# Fitting an antibody to the protein subunit of ribonuclease P

A surface that mixes lysines and arginines with exposed aromatic rings asks two things of a binder: polar partners for the charges, and nonpolar side chains shaped to the rings. Such a site lies on the ribonuclease P protein component from an unclassified Elusimicrobiota bacterium, and our binder is an antibody Fv.

Target sequence, possibly a single domain: MKKFAFSRTARLRLKKDFEAVFAEARKTITSDLVMWHSGGDAEKKIGLMVSKKTGGAVQRNRLKRLLREAFRLSKDELKGSARLIIYPKAGCAIKNLAQARTALDTIWHKARLKK

Starting antibody: VH: QVQLVQSGAEVKKPGSSVKVSCKASGYTFTGYSIHWVRQAPGQGLEWIGYIYPNDGETEYNQKFKDKATITADESTNTAYMELSSLRSEDTAVYYCARDFMFFDYWGQGTLVTVSS VL: DIQMTQSPSTLSASVGDRVTITCSASSSNDFLHWYQQKPGKAPKLLIYTVDNLASGVPARFSGSGSGTEFTLTISSLQPDDFATYYCHQGVDYPLTFGQGTKVEVK

This is the structural model for those sequences.
Amino acid sequence: MKKFAFSRTARLRLKKDFEAVFAEARKTITSDLVMWHSGGDAEKKIGLMVSKKTGGAVQRNRLKRLLREAFRLSKDELKGSARLIIYPKAGCAIKNLAQARTALDTIWHKARLKK
Amino acid sequence: QVQLVQSGAEVKKPGSSVKVSCKASGYTFTGYSIHWVRQAPGQGLEWIGYIYPNDGETEYNQKFKDKATITADESTNTAYMELSSLRSEDTAVYYCARDFMFFDYWGQGTLVTVSS
Amino acid sequence: DIQMTQSPSTLSASVGDRVTITCSASSSNDFLHWYQQKPGKAPKLLIYTVDNLASGVPARFSGSGSGTEFTLTISSLQPDDFATYYCHQGVDYPLTFGQGTKVEVK
């Protein structure tokens, strides 16, 4: 399984970076997260955009690890192929793996991505 | 190449309704949400709501929940917004816009005038 | 709801002036955008995600800021730049705009 990663963890700079990844994109918003997604690949892939305003490098890297691990453990609950970009919002309440899994489940349900 | 073309200006009496259209071309219509934004004369921009044409999912600004109904027709690549129980305060230009990360393409606007 | 407050509401300026418009958001976010609108026309995207110029926008436009405070700058005002400018956040419902800043001829 490849993780689909965008190298710029602080922010995405250009609309073209999104368009190069997606043929189409749906934006979904929950209290903790914003997600853009499209289908088209056989694999389930995730990219993370974590703002410098989320916290220091340690806090940002921890949040990224929590979300990547939550994705790894939960991705089999997703319908078919999905390519995801996840942006944790300011004030995101995710502190542990269980909360990260719940946040992904909530936004996936809203986007109608769950099996 | 992306284009959003809206229906023409409307003059309506109070208490009636109006349906504004927004025809999309140059992209996969079901792949992006269409948002509606209003601008009353001399005023700023207010977000009304959106539809995602793929499955009909909508969100509304609470201010407009009982005023606006947003729909889409995949067969014609057209989004619609119906305004009900029109009052003079509903006089405004109504825009449709395609959303991705931001509103990247806008329709030309539809002036709706409500007068007795 | 995220309130977006722009300052000033109206700004009188001359060609060649450096123009600065601020936007204050009631909650922090990274997806703040700037639009330009001329009378009778739809808004046009100028700057997305704080500091990225949209395609075809002149280099005299720039954006900056972080957290809750953001700035649009026009380094040397041109005749084409007399317009109304709006900041916008697209990450929390209801989506919101600033009230607008009209840049007009002095």
């Amino acid at each position: 399984m490849k993780k689909f990663a965008f190298s710029r963890t602080a922010r995405l700079r250009l609309k073209k970076d999104f368009e190069a990844v997606f043929a189409e994109a749906r934006k979904t918003i929950t209290s903790d997260l914003v997600m853009w997604h499209s289908g088209g690949d056989a694999e389930k892939k995730i990219g993370l955009m974590v703002s410098k305003k989320t916290g220091g490098a340690v806090q940002r890297n921890r949040l990224k690890r929590l979300l990547r691990e939550a994705f790894r453990l939960s991705k089999d609950e997703l319908k078919g192929s999905a390519r995801l970009i996840i942006y944790p919002k300011a004030g995101c309440a995710i502190k542990n793996l269980a909360q990260a899994r719940t946040a992904l489940d909530t936004i996936w349900h809203k986007a109608r991505l769950k099996k | 190449q992306v284009q959003l073309v809206q229906s023409g200006a409307e003059v309506k009496k109070p208490g009636s309704s109006v349906k504004v259209s927004c025809k999309a071309s140059g992209y996969t219509f079901t792949g992006y949400s269409i948002h509606w934004v209003r601008q009353a004369p001399g005023q700023g921009l207010e977000w009304i709501g959106y539809i995602y044409p793929n499955d009909g999912e909508t969100e509304y600004n609470q201010k407009f929940k009982d005023k606006a109904t947003i729909t889409a027709d995949e067969s014609t690549n057209t989004a619609y917004m119906e305004l009900s129980s029109l009052r003079s305060e509903d006089t405004a230009v109504y825009y449709c816009a395609r959303d991705f990360m931001f509103f990247d393409y806008w329709g030309q606007g539809t002036l709706v005038t409500v007068s007795s | 709801d995220i309130q977006m407050t722009q300052s000033p509401s109206t700004l009188s300026a001359s060609v060649g002036d450096r123009v600065t418009i601020t936007c204050s958001a009631s909650s922090s976010n990274d997806f703040l955008h700037w639009y330009q609108q001329k009378p009778g026309k739809a808004p046009k995207l100028l700057i997305y995600t704080v500091d990225n110029l949209a395609s075809g926008v002149p280099a005299r436009f720039s954006g900056s800021g972080s957290g809750t405070e953001f700035t649009l700058t026009i380094s040397s005002l041109q005749p084409d730049d007399f317009a109304t400018y709006y900041c916008h956040q697209g990450v929390d419902y209801p989506l919101t705009f600033g009230q607008g800043t009209k840049v007009e001829v002095k």

All structures and binding outcomes here come from computer prediction, not from experiments. Numbering runs sequentially along each chain. Antibody residues are marked VH or VL, and unmarked residues belong to the target. Each mutant is built on, and compared with, the current lead, initially the starting antibody.

## VH Arg98→Tyr / VL Phe31→Glu / VL Tyr48→Asn

VH Arg98 sits near the like charge of Lys15. VL Phe31, in CDR-L1, rests against Trp36, Met49 and Tyr87, while framework residue VL Tyr48 touches Leu14 and hydrogen-bonds to the Lys15 backbone.

The mutant is a far poorer predicted binder, with no reliable docking arrangement. Pushing a carboxylate against a hydrophobic patch is a plausible cause, though any of the three mutations could contribute.

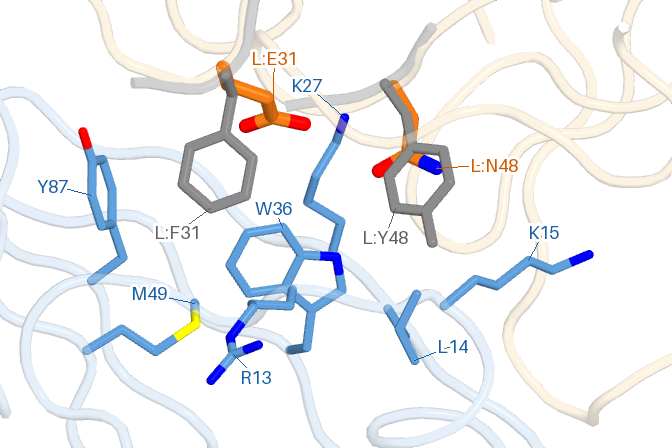
VL Phe31→Glu / VL Tyr48→Asn laid onto the starting pose near Leu14, Lys15, Trp36, Met49 and Tyr87, with old side chains gray, new ones orange and target residues blue. Each close-up shows one of several predicted models, with close polar atoms joined by dashes; a bond that most other predictions lack is treated as absent in the text.

## VH Gly31→Ser / VH Asp99→Leu / VL Phe31→Leu

VH Gly31 grazes Glu24, Ala25 and Arg26. VH Asp99, in CDR-H3, forms a salt bridge with Lys27, and VL Phe31 covers the hydrophobic patch.

By the score, this combination is greatly inferior. VL Leu31 trades Met49 for Val34, the antibody shifts, and VH Phe100 loses its backbone hydrogen bond to Trp36. VH Leu99 touches Lys27 but cannot pair with its charge, which may be the main cost.

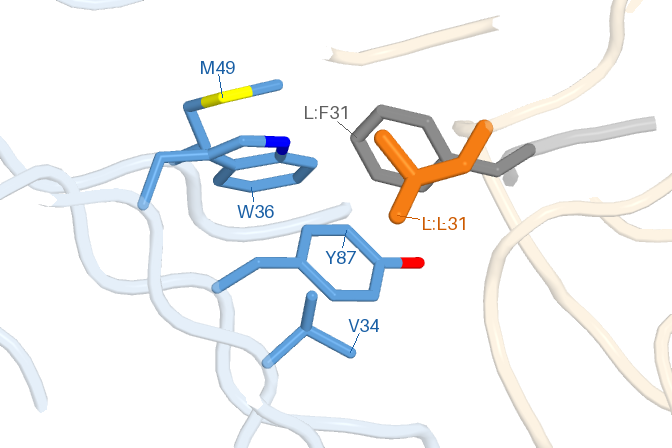
VL Phe31→Leu with Val34, Trp36, Met49 and Tyr87.

## VH Tyr52→Gln / VH Phe102→Trp

VH Tyr52, in CDR-H2, lies against Arg26, and VH Phe102 against Lys15.

The pair makes a poorer predicted binder. VH Gln52 hydrogen-bonds to the Lys27 backbone, but VH Trp102 finds no lasting contact, and VH Asp55 and VH Glu57 both lose their salt bridges to Arg26. The tyrosine ring may hold that arginine where the acids can reach it.

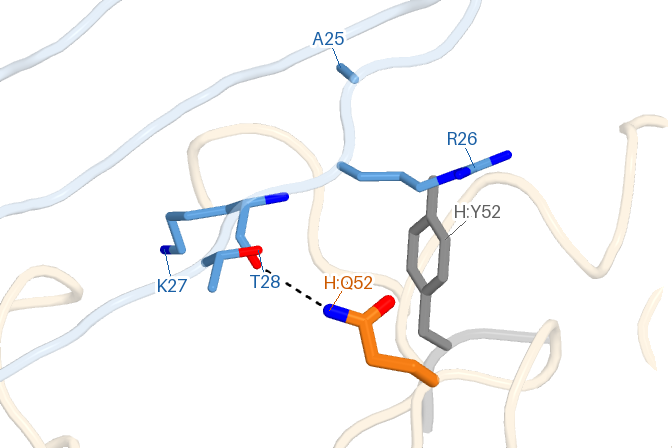
VH Tyr52→Gln beside Arg26 and Lys27.

## VL Asp30→Val

VL Asp30 hydrogen-bonds to Ser51 and Tyr87, and also engages Tyr87 through its backbone and by packing.

This mutation alone gives a much poorer predicted binder, and the model cannot place the antibody with confidence. Valine's side chain forms no hydrogen bonds, so the aspartate's polar grip probably helps anchor CDR-L1.

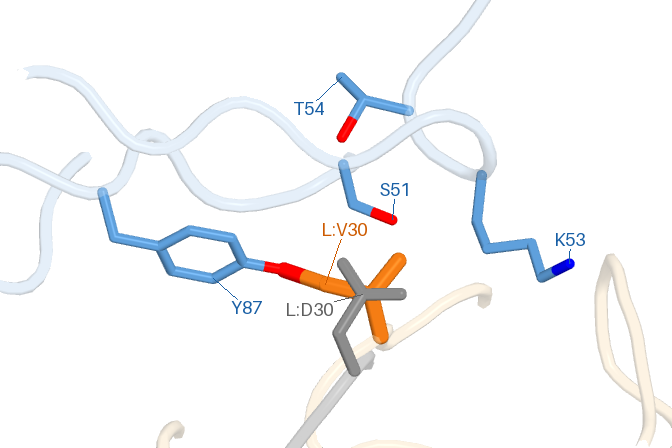
VL Asp30→Val near Ser51 and Tyr87.

## VH Asp104→Asn / VL Asp30→Glu / VL Phe31→Ile

VH Asp104 pairs with Lys15. The two VL residues sit side by side, one bonding to Ser51 and Tyr87, the other covering Trp36, Met49 and Tyr87.

The result is far inferior by the score. The pose moves, the Lys15 salt bridge disappears and VL Ile31 misses Met49. VL Glu30 keeps the backbone bond but loses the side-chain hydrogen bonds, suggesting that length matters here as well as charge.

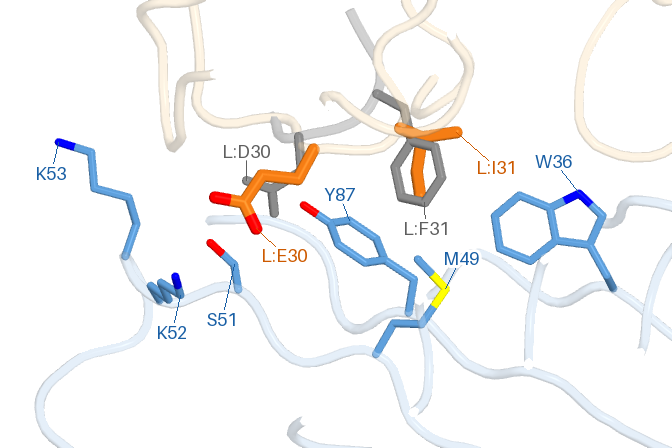
VL Asp30→Glu / VL Phe31→Ile with Trp36, Met49, Ser51 and Tyr87.

## VH Asp99→Glu / VH Phe100→Val

VH Asp99 pairs with Lys27. VH Phe100 contacts Lys15, Phe18, Ala25 and Trp36, with a backbone hydrogen bond to the last.

This mutant is a better predicted binder and becomes the current lead. VH Glu99 preserves the salt bridge. VH Val100 retains Ala25 and the backbone bond, and both it and VH Met101 now touch Phe22. A smaller side chain may let CDR-H3 settle against that helix residue, although the longer acid could also help.

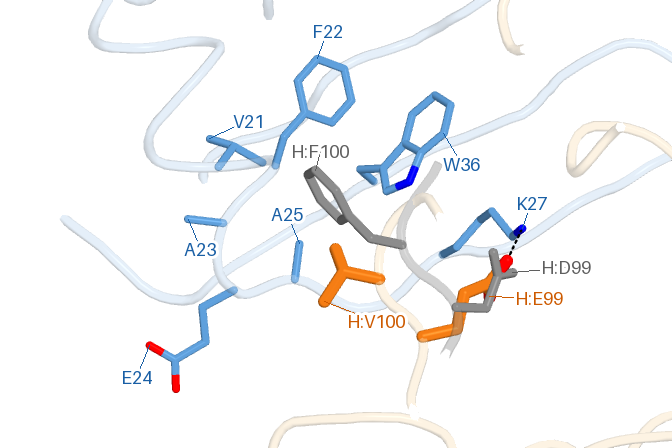
VH Asp99→Glu / VH Phe100→Val with Phe22, Ala25, Lys27 and Trp36.

## VL Phe31→Trp / VL Tyr93→Trp

VL Phe31 still meets Trp36, Met49 and Tyr87, while VL Tyr93, in CDR-L3, leans on Ile29.

Two tryptophans make a far poorer predicted binder. Both keep the old partners, so the contacts do not explain the drop. The larger rings may simply fit less comfortably.

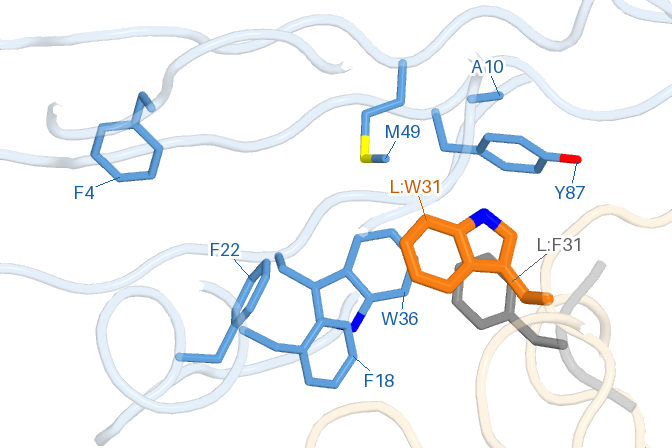
VL Phe31→Trp among Phe22, Trp36, Met49 and Tyr87.

## VH Tyr32→Lys / VH Asp55→Glu / VH Glu99→Tyr

VH Tyr32, in CDR-H1, touches Glu24 and hydrogen-bonds to the Ala23 backbone. VH Asp55 bridges Arg26 and Arg112, and VH Glu99 pairs with Lys27.

The mutant proves greatly inferior by the score. VH Lys32 gains a salt bridge to Glu24, but VH Glu55 loses Arg112 and VH Tyr99 only brushes Lys27. As with leucine earlier, leaving Lys27 without its acid is a likely cost.

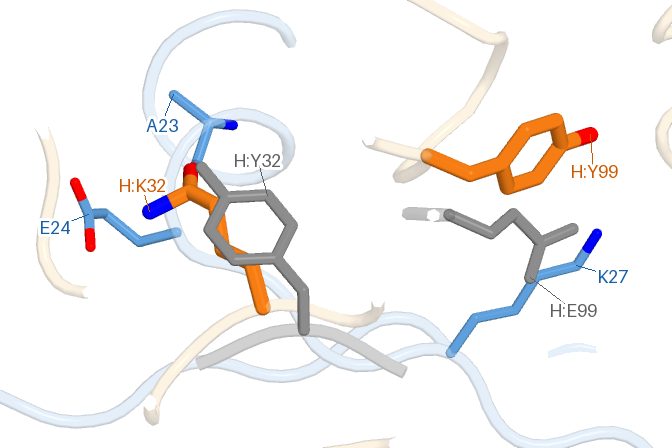
VH Tyr32→Lys / VH Glu99→Tyr beside Ala23, Glu24 and Lys27.

## VL Asp92→Ser

VL Asp92 lies against Lys89 and forms a salt bridge with it.

Predicted binding is essentially unchanged, and the current lead stays. Serine hydrogen-bonds to the same lysine, so a neutral polar partner appears sufficient for this loop residue.

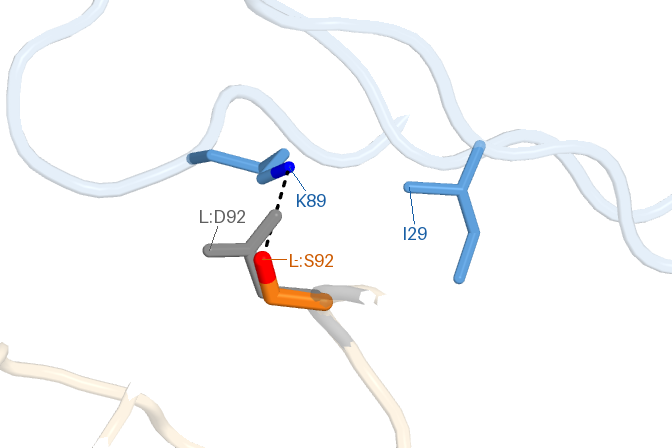
VL Asp92→Ser near Ile29 and Lys89.

## VL Phe31→Tyr / VL Tyr93→Arg / VL Leu95→Ile

VL Phe31 covers the hydrophobic patch, VL Tyr93 rests on Ile29, and VL Leu95 skims Lys27 and Ile29.

Together these give a much poorer predicted binder. VL Tyr31 loses Trp36, neighboring VL Asp30 lets go of Tyr87, and VL Ile95 makes no stable contact. VL Arg93 keeps Ile29 but brings positive charge close to Lys27. Both that repulsion and the disturbed CDR-L1 could be responsible.

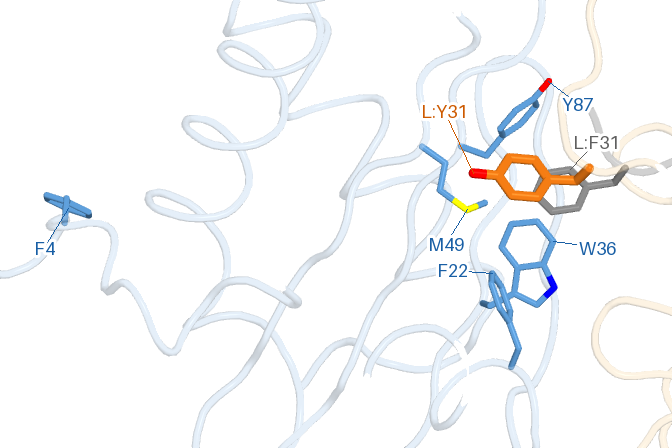
VL Phe31→Tyr with Trp36, Met49 and Tyr87.

## VL Asp30→Gly / VL Val91→Thr

Both positions meet Tyr87 in the current lead, VL Val91 by packing and VL Asp30 through a hydrogen-bond network that includes Ser51.

By the score, the mutant is far inferior. Threonine still touches Tyr87, but glycine retains only the backbone bond, and VL Asp92 no longer packs against Lys89. The missing aspartate side chain is again the likeliest explanation.

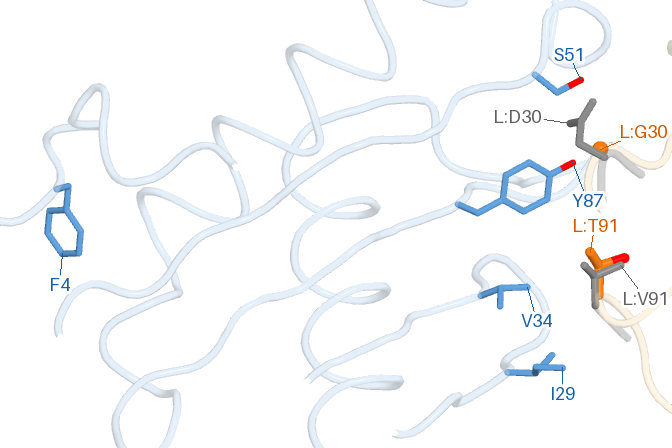
VL Asp30→Gly / VL Val91→Thr around Val34, Ser51 and Tyr87.

## VH Met101→Leu

In the current lead, VH Met101 in CDR-H3 contacts Phe22.

Leucine makes a better predicted binder, and this mutant takes over as the current lead. It reaches Trp36 as well as Phe22. Branched and less flexible than methionine, it probably fills the space between these rings more snugly.

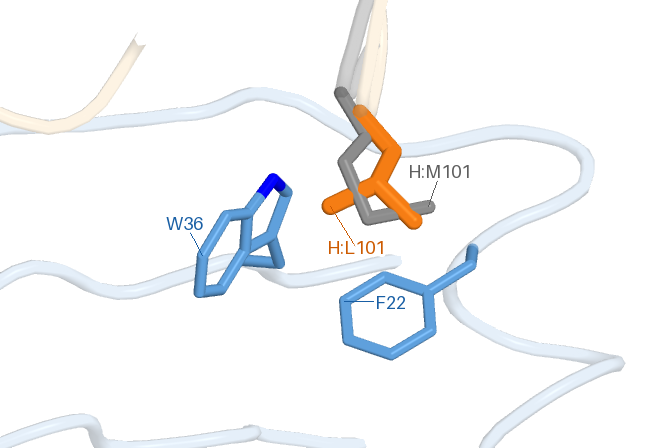
VH Met101→Leu with Phe22 and Trp36.

## VL Val91→Lys

VL Val91 presents a small hydrophobic surface to Tyr87.

With lysine there, the antibody is a far poorer predicted binder and has no dependable pose. A long cation presumably suits neither the nearby Val34 and Tyr87 nor the positive charge of Lys89.

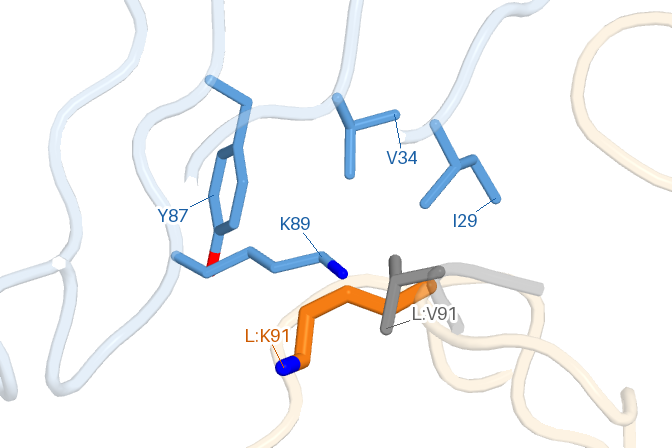
VL Val91→Lys near Ile29, Val34, Tyr87 and Lys89.

## VH Gly31→Lys / VL Leu95→Tyr

Neither residue contributes much contact: VH Gly31 grazes Glu24 and Ala25, and VL Leu95 grazes Lys27.

The mutant is about level by the score and is not carried forward. VH Lys31 forms a salt bridge with Glu24, VL Tyr95 hydrogen-bonds to Lys27, and VH Asn54 bonds to Arg26. Such polar contacts may do little more than replace those made with water.

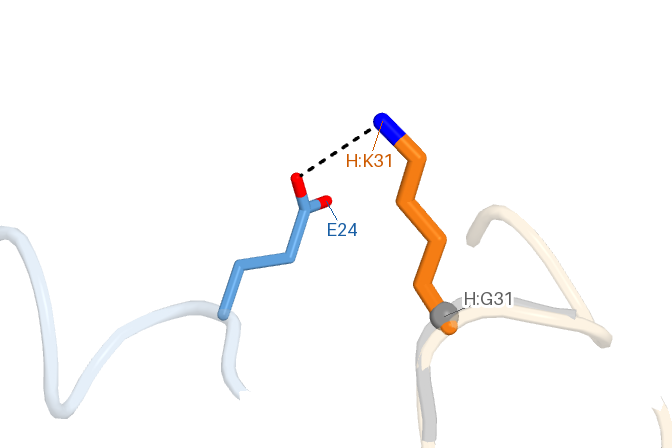
VH Gly31→Lys next to Glu24.

## VH Gly31→Lys / VH Glu57→Asp / VL Phe31→Leu

VH Gly31 sits just off Glu24, VH Glu57 pairs with Arg26, and VL Phe31 contacts Trp36, Met49 and Tyr87.

This combination is superior by the score and becomes the current lead. VH Lys31 packs against Glu24 without a salt bridge, VH Asp57 keeps Arg26, and VL Leu31 exchanges Met49 for Val34. VH Tyr32 adds packing on Ala23 and VL Val91 on Lys89, while VH Glu59 loses its bridge to Lys110.

Closer packing may explain the gain, but no single mutation can claim it. VL Leu31 also appeared in a mutant that fared badly, so that loss may have come from its companions or from the earlier CDR-H3.

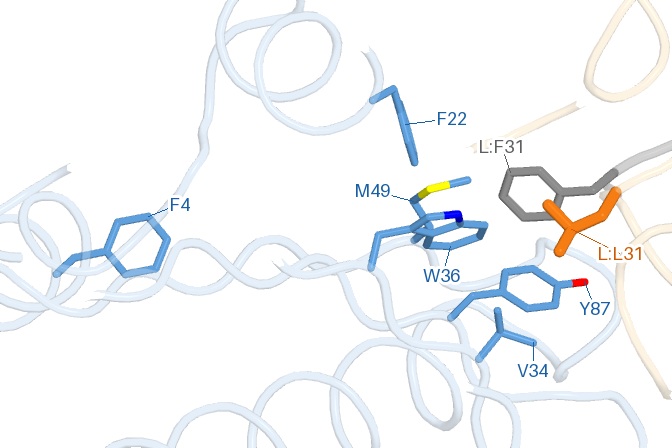
VL Phe31→Leu among Phe22, Val34, Trp36, Met49 and Tyr87.

## VH Lys31→Ser / VH Leu101→Met

VH Lys31 lies along Glu24, and VH Leu101 touches Phe22 and Trp36.

The mutant is a poorer predicted binder. Serine hardly reaches Glu24, which may account for part of the loss. Methionine touches both rings and Phe18 too, but the earlier single mutation favored leucine, suggesting that fit matters more than reach.

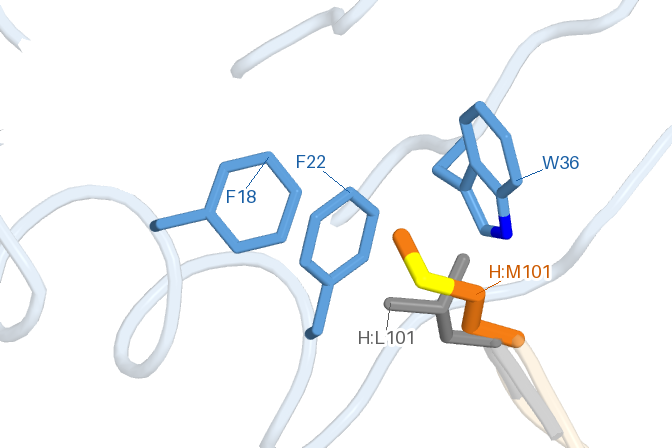
VH Leu101→Met with Phe18, Phe22 and Trp36.

## VH Tyr32→Ala / VH Asp55→Glu / VL Asn29→Arg

VH Tyr32 engages Ala23 and Glu24, VH Asp55 bridges Arg26 and Arg112, and VL Asn29 lightly touches Tyr87.

These mutations are collectively inferior by the score. Alanine gives up the tyrosine's contacts, VH Glu55 touches Arg112 without a salt bridge, and VL Arg29 finds no consistent partner. CDR-H1 gains backbone hydrogen bonds, but VL Asp30 loses its backbone bond to Tyr87 and VL Leu31 loses Val34. The cost may be spread across both chains.

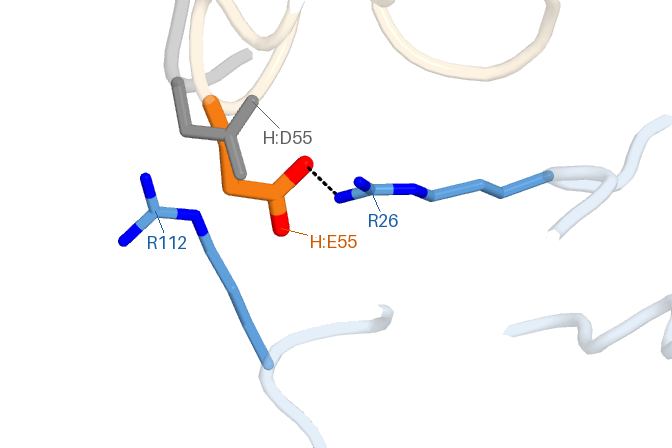
VH Asp55→Glu with Arg26 and Arg112.

## VH Asp55→Glu / VL Leu31→Ile

VH Asp55 pairs with both arginines, while VL Leu31 meets Val34, Trp36 and Tyr87.

Predicted binding barely changes, so the current lead stands. VL Ile31 keeps both aromatic partners but loses Val34. VH Glu55 bridges only Arg26, while VH Asp57 picks up Arg112 and VH Glu59 regains Lys110. These acids seem able to cover for one another, so VH Glu55 and VL Ile31 probably do not explain the earlier losses on their own.

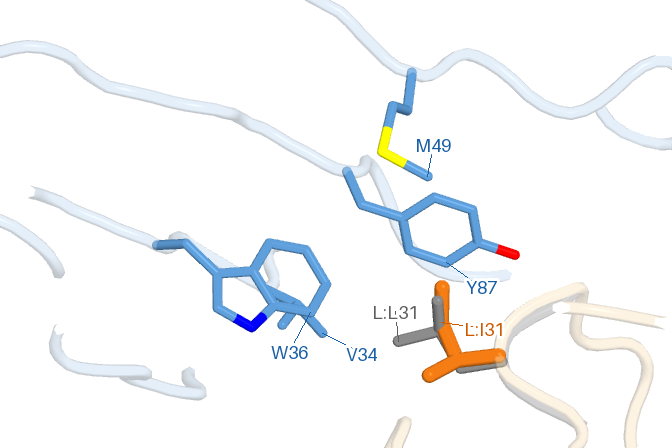
VL Leu31→Ile with Val34, Trp36, Met49 and Tyr87.

## The resulting antibody

The best design carries VH Gly31→Lys / VH Glu57→Asp / VH Asp99→Glu / VH Phe100→Val / VH Met101→Leu / VL Phe31→Leu. It is a far better predicted binder than the starting antibody, with a confidently modelled interface.

Final sequence: VH: QVQLVQSGAEVKKPGSSVKVSCKASGYTFTKYSIHWVRQAPGQGLEWIGYIYPNDGDTEYNQKFKDKATITADESTNTAYMELSSLRSEDTAVYYCAREVLFFDYWGQGTLVTVSS VL: DIQMTQSPSTLSASVGDRVTITCSASSSNDLLHWYQQKPGKAPKLLIYTVDNLASGVPARFSGSGSGTEFTLTISSLQPDDFATYYCHQGVDYPLTFGQGTKVEVK

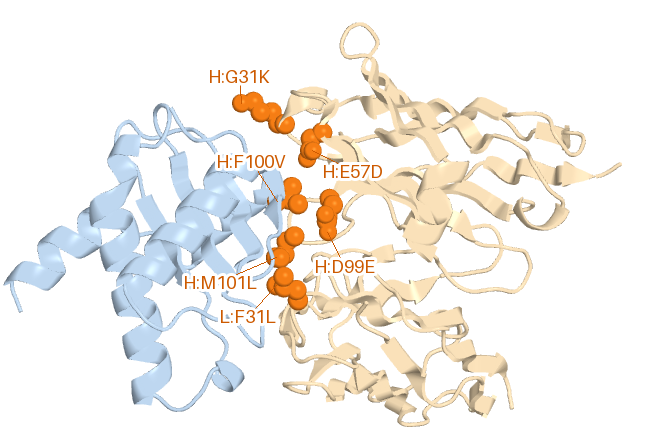
The final complex, with the target pale blue, the antibody pale orange and side chains that differ from the start as orange spheres.

## What this target wants

The predictions favor compact aliphatic side chains against the hydrophobic patch: valine at VH 100 and leucine at VH 101 near Phe22 and Trp36, leucine or isoleucine at VL 31 against Trp36 and Tyr87, and valine at VL 91. Leucine at VH 101 is the only gain traced to a single mutation.

Around this core, they favor aspartate at VL 30 for Ser51 and Tyr87, an acid at VH 99 for Lys27, and acids at VH 55 and VH 57 for Arg26 and Arg112. The best design keeps tyrosines at VH 32, VH 52 and VL 93, though none is tested alone. At the edges, VH 31 accepts lysine beside Glu24, and VL 92 takes serine as readily as aspartate.

The predictions argue against replacing VL Asp30 or putting lysine at VL 91. Less directly, they warn against charge or larger rings at VL 31, arginine at VL 93, and leaving Lys27 without an acidic partner.